# Tuning a helical minibinder against a Tdi1 immunity protein domain

The target is a T6SS immunity protein Tdi1 C-terminal domain-containing protein: MTRTIGIDFSFTHPVDVSDTVHTLIKGGMTPLCDGALLYLIDEDGLFNWQKTSPSTLAEVLTEMGNRRWADRTVGMSLLFPGAERDFGGDLLFHPGRTCLSYAITINAKRLPNSIFCDMGWYLQRLVPSLEPLGLSEVETQDSP

The starting design is a 75-residue minibinder: NFFYYLLFSLSRANPRDLHRIKYEIKFYARYLLRKGKISPDELDKIFELLEDVVDSNDEESVEKLIKFLRKILER

Folding the sequences together gives this model.
Amino acid sequence: MTRTIGIDFSFTHPVDVSDTVHTLIKGGMTPLCDGALLYLIDEDGLFNWQKTSPSTLAEVLTEMGNRRWADRTVGMSLLFPGAERDFGGDLLFHPGRTCLSYAITINAKRLPNSIFCDMGWYLQRLVPSLEPLGLSEVETQDSP
Amino acid sequence: NFFYYLLFSLSRANPRDLHRIKYEIKFYARYLLRKGKISPDELDKIFELLEDVVDSNDEESVEKLIKFLRKILER
């Protein structure tokens, strides 16, 4: 049974999709997932993630930020480089763009001898990057 | 409704997409709680039924969750 692990971020004003992703990449994350970009533009509600070439990052981020999708969830997989393997998950921009989620779905870093996520590790790396964008609330999820 | 499309995708999901869709369903349910559209007990029931869907991966469990969602969202 896979646990639900992630962090919900709320902002005082809508965030820009491209600016947010670039800020996180500058902070040390990578959008590369086994040599590809994985992204979501949920135009039909079926939540179908797409795979494309890394060379299209700028075009993908521009389209994710297009106002025609403002009432839809868009997202991109972003990972932390690891010594043996990358880890992390999916960054989700919810409708209205004042709430984001980082769903920790890949090789979740856990506390020693625990089923629970080492949530402090993620917060220490995500909050400093997001705070300048108007971060006002942080809520963690670690549940069955 | 939005839940219906996500639940349909869940029943077809590979393991990787399962995590993504489960998180989104739970996020939306928490959003409904904050908007006062459901009670805490109703949230707990949604999570219980979703667990059955994930564990059983059968039409009966999916139908139970859909029926409950219709009942509480269409009142």
């Amino acid at each position: 049974m896979t646990r639900t692990i992630g962090i919900d971020f709320s902002f005082t004003h809508p965030v820009d999709v491209s600016d947010t992703v670039h800020t996180l990449i500058k902070g040390g994350m990578t959008p590369l997932c086994d040599g590809a970009l994985l992204y979501l533009i949920d135009e039909d509600g079926l939540f179908n993630w797409q795979k494309t070439s890394p060379s299209t990052l700028a075009e993908v981020l521009t389209e994710m930020g297009n106002r025609r999708w403002a009432d839809r969830t868009v997202g991109m997989s972003l990972l932390f480089p690891g010594a043996e393997r990358d880890f992390g998950g999916d960054l989700l921009f919810h409708p209205g763009r004042t709430c984001l989620s980082y769903a920790i779905t890949i090789n979740a870093k856990r506390l020693p001898n625990s089923i629970f996520c080492d949530m402090g590790w993620y917060l220490q790396r995500l909050v400093p990057s997001l705070e300048p964008l108007g971060l006002s609330e942080v809520e963690t999820q670690d549940s069955p | 409704n939005f839940f219906y499309y996500l639940l349909f995708s869940l029943s077809r999901a590979n393991p990787r997409d399962l995590h993504r869709i489960k998180y989104e369903i739970k996020f939306y349910a928490r959003y409904l709680l904050r908007k006062g559209k459901i009670s805490p007990d109703e949230l707990d029931k949604i999570f219980e039924l979703l667990e059955d869907v994930v564990d059983s991966n059968d039409e009966e469990s999916v139908e139970k969750l859909i029926k409950f969602l219709r009942k509480i969202l269409e009142r």

The site combines a face of the target's β-strands, including Asp8, Asp90 and Ser101, with neighbouring loops that carry Phe47, Trp49 and Thr73. The binder's second helix lies across the strands, while its first meets the loop around Gly45. All structures and outcomes here are computed, and no measurement confirms them.

Each variant makes one change to the baseline, the best design so far. Changes and helix positions always refer to the binder.

1. What does R30F do on helix 2? The variant ranks far worse. The binder's Arg30 forms a salt bridge with the target's Asp8 and rests against Gln141, whereas with phenylalanine no reliable binding pose emerges. An uncharged ring cannot pair with a carboxylate, which probably accounts for the loss.

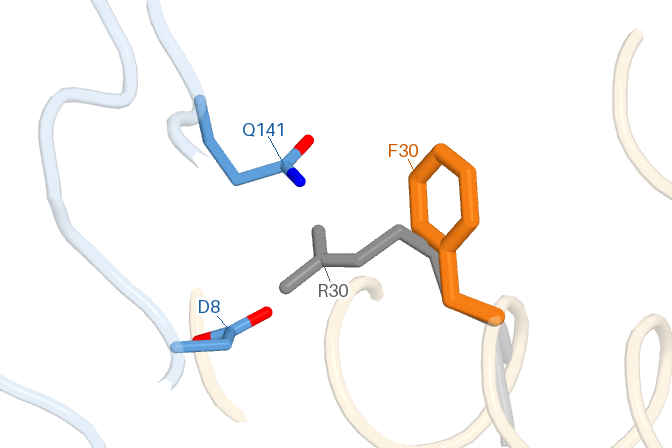
R30F laid onto the baseline pose near the target's Asp8 and Gln141, with the old side chain gray, the new one orange and target residues blue. In every panel, a dashed line is a polar contact in that particular model; only those that persist from model to model count as bonds in the text.

2. How does L6I fare on helix 1? It is predicted to be very harmful. Leu6 sits against the target's Phe47, and the isoleucine variant cannot be docked with confidence. The two side chains are equally large, but isoleucine branches next to the backbone, which may suit both the helix and the fit against the ring less well.

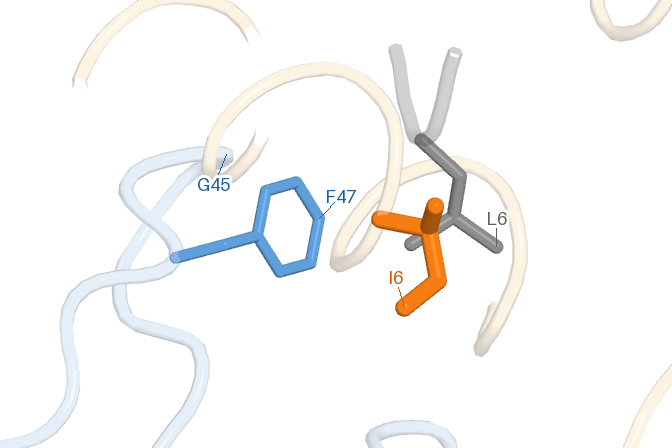
L6I beside the target's Gly45 and Phe47.

3. Can E24Q be accommodated on helix 2? No, it ranks far worse. Glu24 touches the target's Phe47 and hydrogen-bonds to Thr73, but with glutamine the placement of the binder becomes uncertain. An amide keeps the shape while dropping the charge and turning an acceptor into a donor, so the carboxylate itself seems to matter.

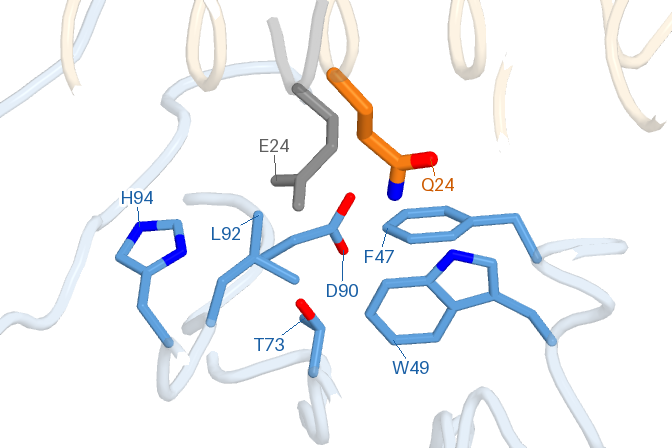
E24Q among the target's Phe47, Trp49, Thr73 and His94.

4. What follows from R20G, also on helix 2? The change is predicted to be strongly harmful. Arg20 lies against the target's Phe47 and Trp49, hydrogen-bonds to Ser77 and forms a salt bridge with Asp90. Glycine can do none of this and tends to loosen helices, either of which could explain why no dependable pose is found.

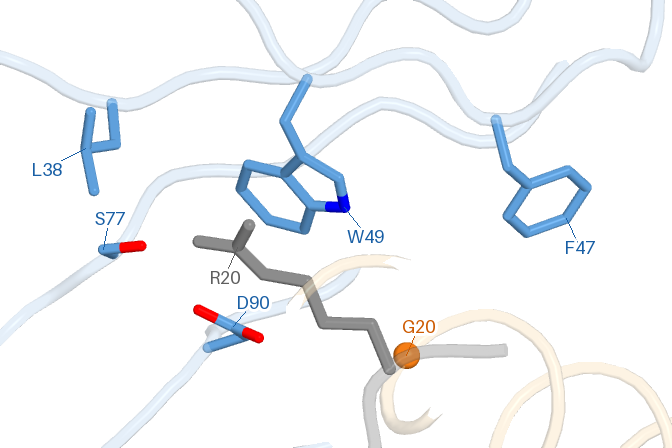
R20G near the target's Phe47, Trp49, Ser77 and Asp90.

5. Does E51D matter on helix 3? It is predicted to be harmless, ranking about level with the baseline, and is not carried forward. Glu51 only grazes the target's terminal residues, Met1 and Pro144, and aspartate makes no lasting contact. Shortening a side chain this peripheral apparently costs little.

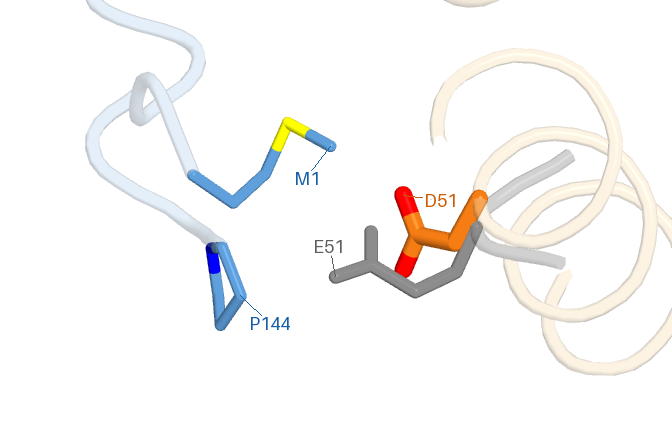
E51D with the target's Met1 and Pro144.

6. What about R20Q on helix 2? This variant ranks far worse. In place of arginine's contacts with the target's Phe47, Trp49, Ser77 and Asp90, there is no convincing complex. Glutamine is polar and comfortable in a helix, so arginine's reach and positive charge look like the missing ingredients.

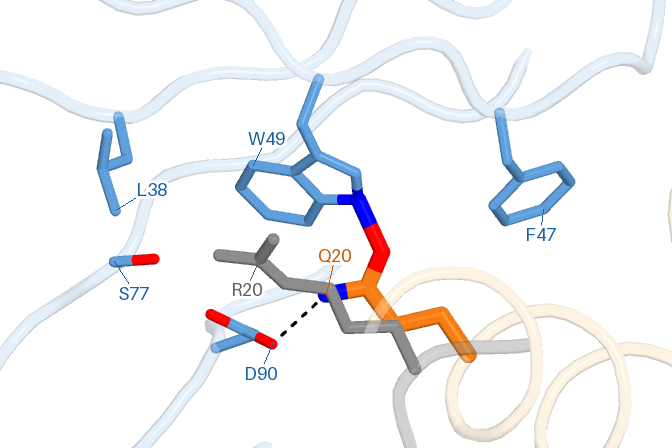
R20Q near the target's Phe47, Trp49, Ser77 and Asp90.

7. How does helix 1 respond to Y5A? The prediction is that the change is very harmful. Tyr5 leans on the target's Gly45, and so does the alanine that replaces it. The contacts therefore do not explain the drop.

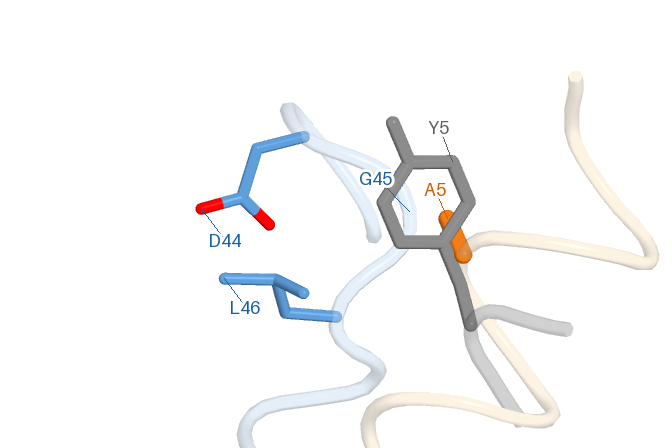
Y5A beside the target's Asp44, Gly45 and Leu46.

8. What is the effect of Y23L on helix 2? The variant ranks worse. Tyr23 covers the target's Thr4, Gly6, Ser101 and Ala103 and hydrogen-bonds to Asp8, while leucine meets only Thr105. The binder shifts: its Phe27 moves from His94 toward Thr4 and Gly6, and its Glu24 loses the bond to Thr73. A flat ring probably suits this patch of small side chains, with the hydroxyl fixing its position.

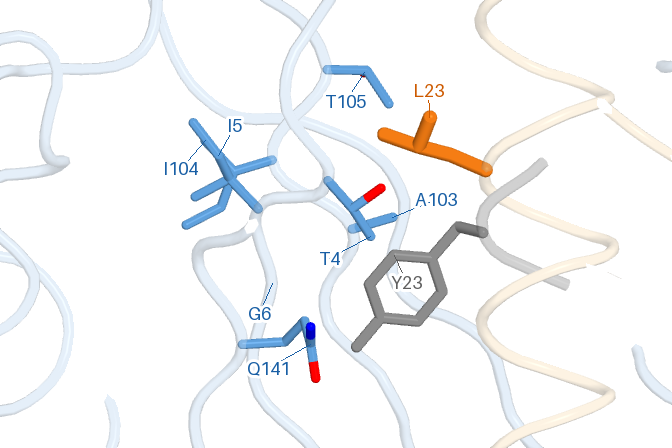
Y23L near the target's Thr4, Gly6, Ala103 and Thr105.

9. What does F2Y do at the start of helix 1? It ranks better and becomes the baseline. Phe2 has no persistent contact with the target, but tyrosine nestles against Arg72 and Pro95 and hydrogen-bonds to both the side chain and backbone of Thr73. The added hydroxyl appears to anchor the ring. Elsewhere, the binder's Tyr5 now reaches Arg72, its Arg12 meets Leu46, and its Asp17 bonds to the backbone of Trp49.

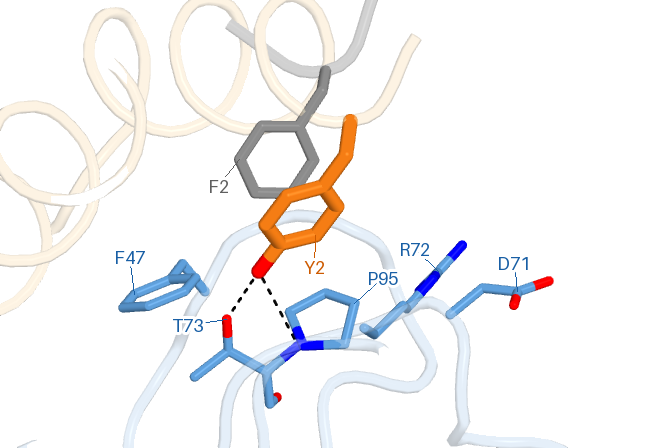
F2Y near the target's Arg72, Thr73 and Pro95, with the old binder laid onto the new pose.

10. Where does R30Q on helix 2 leave the design? It ranks far below the new baseline. Arg30 pairs with the target's Asp8 and touches Gln141, and glutamine yields no trustworthy pose. Since a polar amide and an aromatic ring both fare badly here, a long, positively charged side chain is the likely requirement.

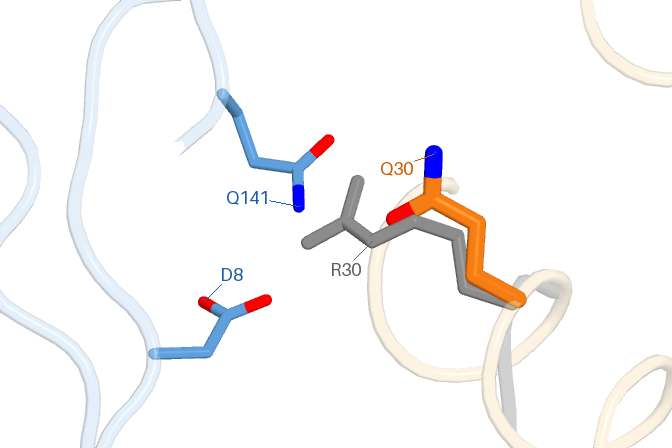
R30Q laid onto the baseline pose, near the target's Asp8 and Gln141.

11. How does R12V turn out on helix 1? It is predicted to be highly harmful. Arg12 lies along the target's Leu46, and with valine the complex is no longer predicted with confidence. Although hydrophobic, valine may be too short to stand in for arginine's long stem, and it is a poorer helix former.

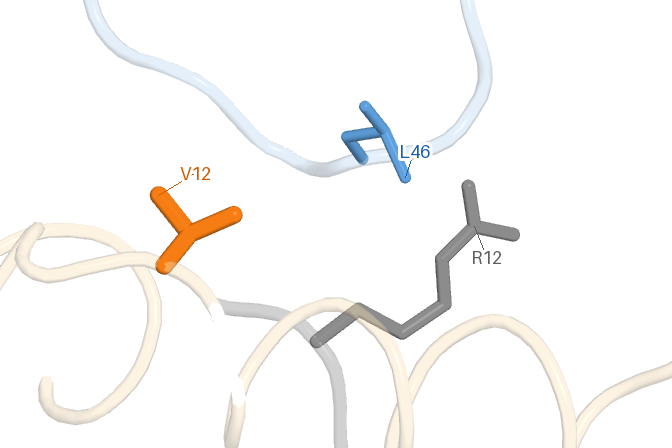
R12V laid onto the baseline pose, beside the target's Leu46.

12. Does E24H suit helix 2? No, the variant ranks far worse. In this baseline Glu24 contacts the target's Phe47 and hydrogen-bonds to Thr73 and His94. Histidine leaves the pose unresolved, plausibly because its ring offers neither the charge nor the geometry of a carboxylate.

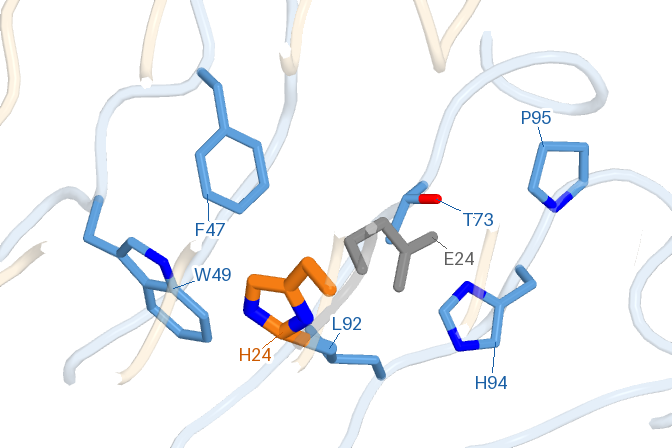
E24H among the target's Phe47, Thr73, Leu92 and His94.

13. What does Y23L on helix 2 do now that Tyr2 is present? It ranks far worse. Leucine touches the target's Thr4 and Thr105 but gives up tyrosine's contacts with Gly6, Leu92, Ser101 and Ala103, along with the bond to Asp8. The binder slides, bringing its Glu24 to Trp49 and pulling its Tyr2 off Pro95 and its Tyr5 off Asp42 and Arg72. The disturbance thus extends to the other helix.

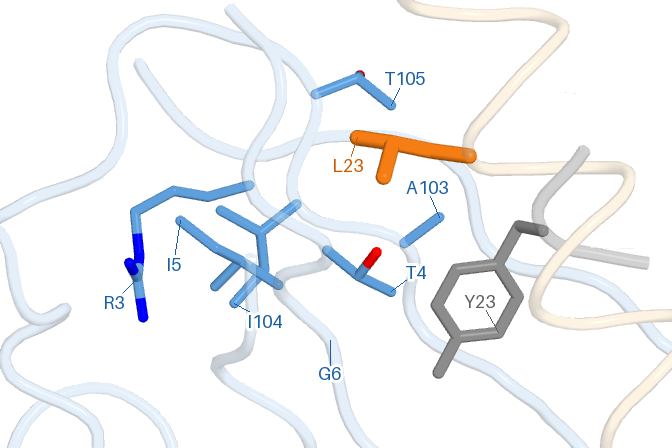
Y23L near the target's Thr4, Gly6, Ala103 and Thr105.

14. And R12Q on helix 1? This change is predicted to be harmful, though less so than valine. Glutamine keeps arginine's contact with the target's Leu46, and the binder's Tyr5 adds packing against Asp42, so the contacts leave the decline unexplained. Arginine's length or charge may help, since both replacements are shorter and neutral.

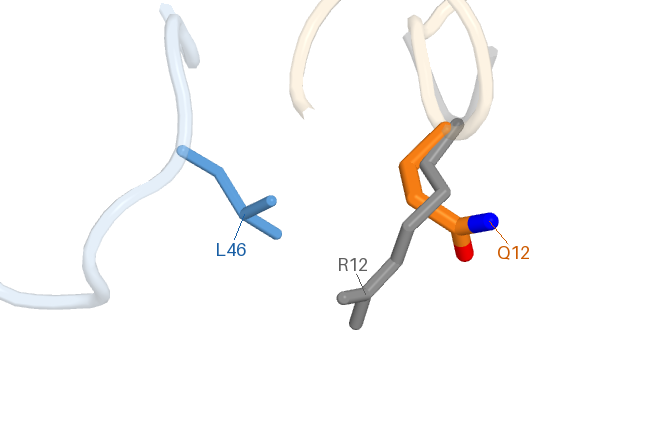
R12Q beside the target's Leu46.

15. What comes of Y5E on helix 1? It is predicted to be helpful and joins F2Y in the baseline. Tyr5 hydrogen-bonds to the target's Asp42 and touches Gly45, Phe47 and Arg72. Glutamate trades all this for a salt bridge with Arg72, while the binder's Tyr2 takes over the bond to Asp42 and settles against Asp42 and Thr73. The ring is evidently dispensable here. Alanine, tried before Tyr2 was present, may have suffered from offering nothing in its place.

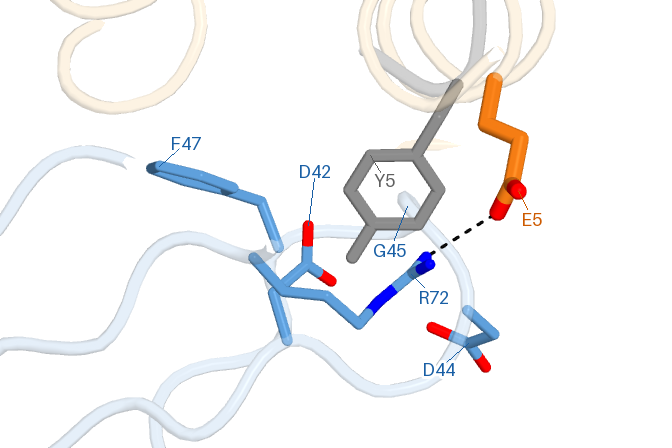
Y5E near the target's Asp42, Gly45, Phe47 and Arg72.

16. How does R20N rank on helix 2? Far worse than the baseline. Asparagine still touches the target's Phe47 but loses arginine's packing on Trp49 and its salt bridge with Asp90. The binder's Asp17 also lets go of Trp49. Like glycine and glutamine, it seems to lack the length and charge to link the aromatic residues with the acid.

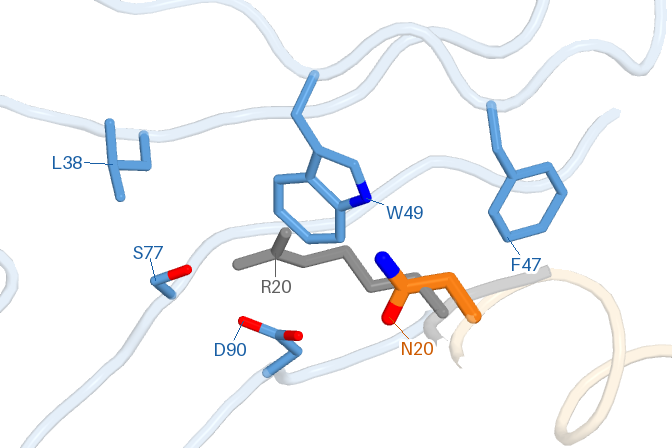
R20N near the target's Phe47, Trp49 and Asp90.

17. What happens with E24T on helix 2? The change is predicted to be very harmful. Glutamate's hydrogen bonds to the target's Thr73 and His94 give way to a threonine that bonds to Trp49 and touches Phe47 and Leu92. The pose moves, and the binder's Tyr2 loses its bonds to Asp42 and Thr73. Together with glutamine and histidine, this suggests that polarity alone cannot replace the carboxylate.

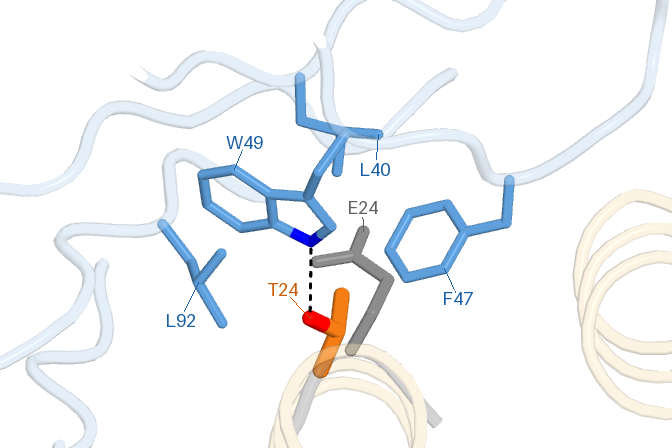
E24T near the target's Phe47, Trp49 and Leu92, with the old binder laid onto the new pose.

18. How does Y23L on helix 2 fare alongside both Tyr2 and Glu5? It ranks far worse. Leucine abandons tyrosine's patch on the strands and its bond to the target's Asp8, touching only Thr105. As the binder shifts, its Phe27 moves onto Thr4 and Gly6, and its Tyr2 loses its hydrogen bonds to Asp42 and Thr73. The repeated displacement suggests that Tyr23 holds the whole binder in register.

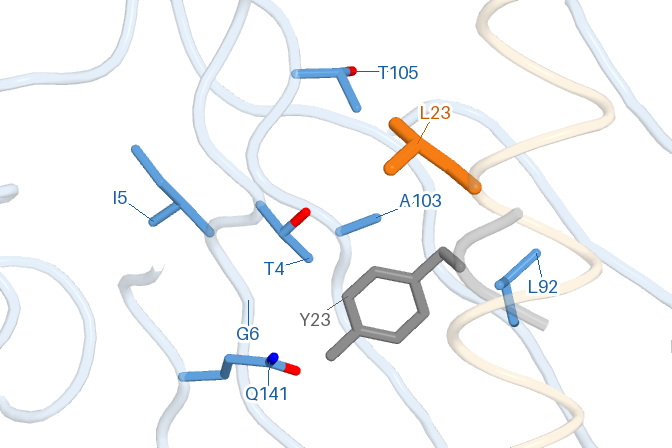
Y23L near the target's Thr4, Gly6, Ala103 and Thr105.

19. What does D17Q do on helix 2? The variant ranks worse and is not kept. Asp17 rests on the target's Trp49 and hydrogen-bonds to its backbone, whereas glutamine bonds to Asn48 and the backbone of Leu46. The binder's Arg12, His19 and Arg20 lose their packing on Leu46, Thr105 and Asp90, respectively. The shorter acid probably fits the loop better, and the new bonds do not appear to compensate.

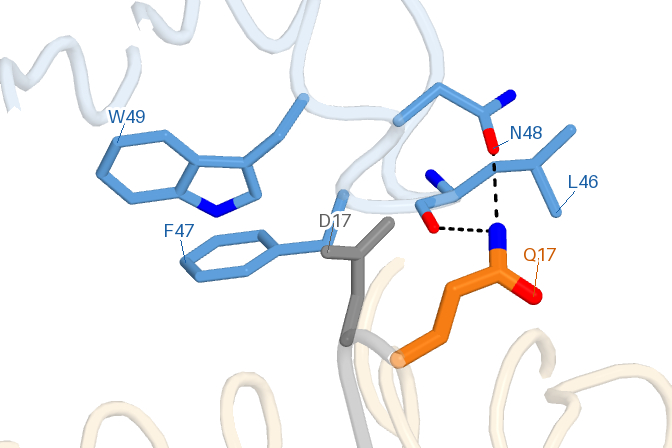
D17Q near the target's Leu46, Asn48 and Trp49.

The best design overall carries F2Y and Y5E, ranks far better than the start and has a confidently predicted interface: NYFYELLFSLSRANPRDLHRIKYEIKFYARYLLRKGKISPDELDKIFELLEDVVDSNDEESVEKLIKFLRKILER

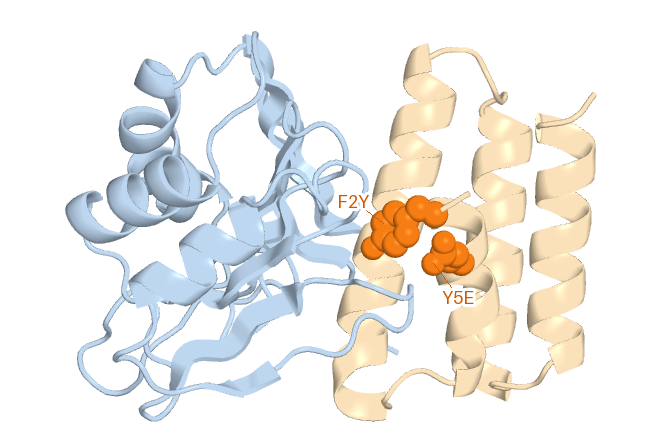
The final complex, with the target pale blue, the binder pale orange and the side chains that differ from the start as orange spheres.

So what does this target want? On the binder's helix 2, the predictions favor long, positive side chains at Arg20 and Arg30 to pair with the target's Asp90 and Asp8. They favor a carboxylate at Glu24 for Thr73 and His94, a short acid at Asp17 for the Trp49 backbone, and a hydroxyl-bearing ring at Tyr23 to cover the strands and reach Asp8. The binder's Ile21, Lys26, Phe27 and Arg34 also make contacts, but their preferences are untested.

On helix 1, the predictions favor Tyr2 bonding to the target's Asp42 and Thr73, Glu5 pairing with Arg72, Leu6 against Phe47 and Arg12 along Leu46. They argue against neutral replacements for the charged interface residues, leucine at position 23, alanine at position 5, and the β-branched side chains tried at positions 6, 12 and 24. Even close substitutions are predicted to be costly at established contacts, while both gains come from giving the start of helix 1 polar groups that match the target's loops.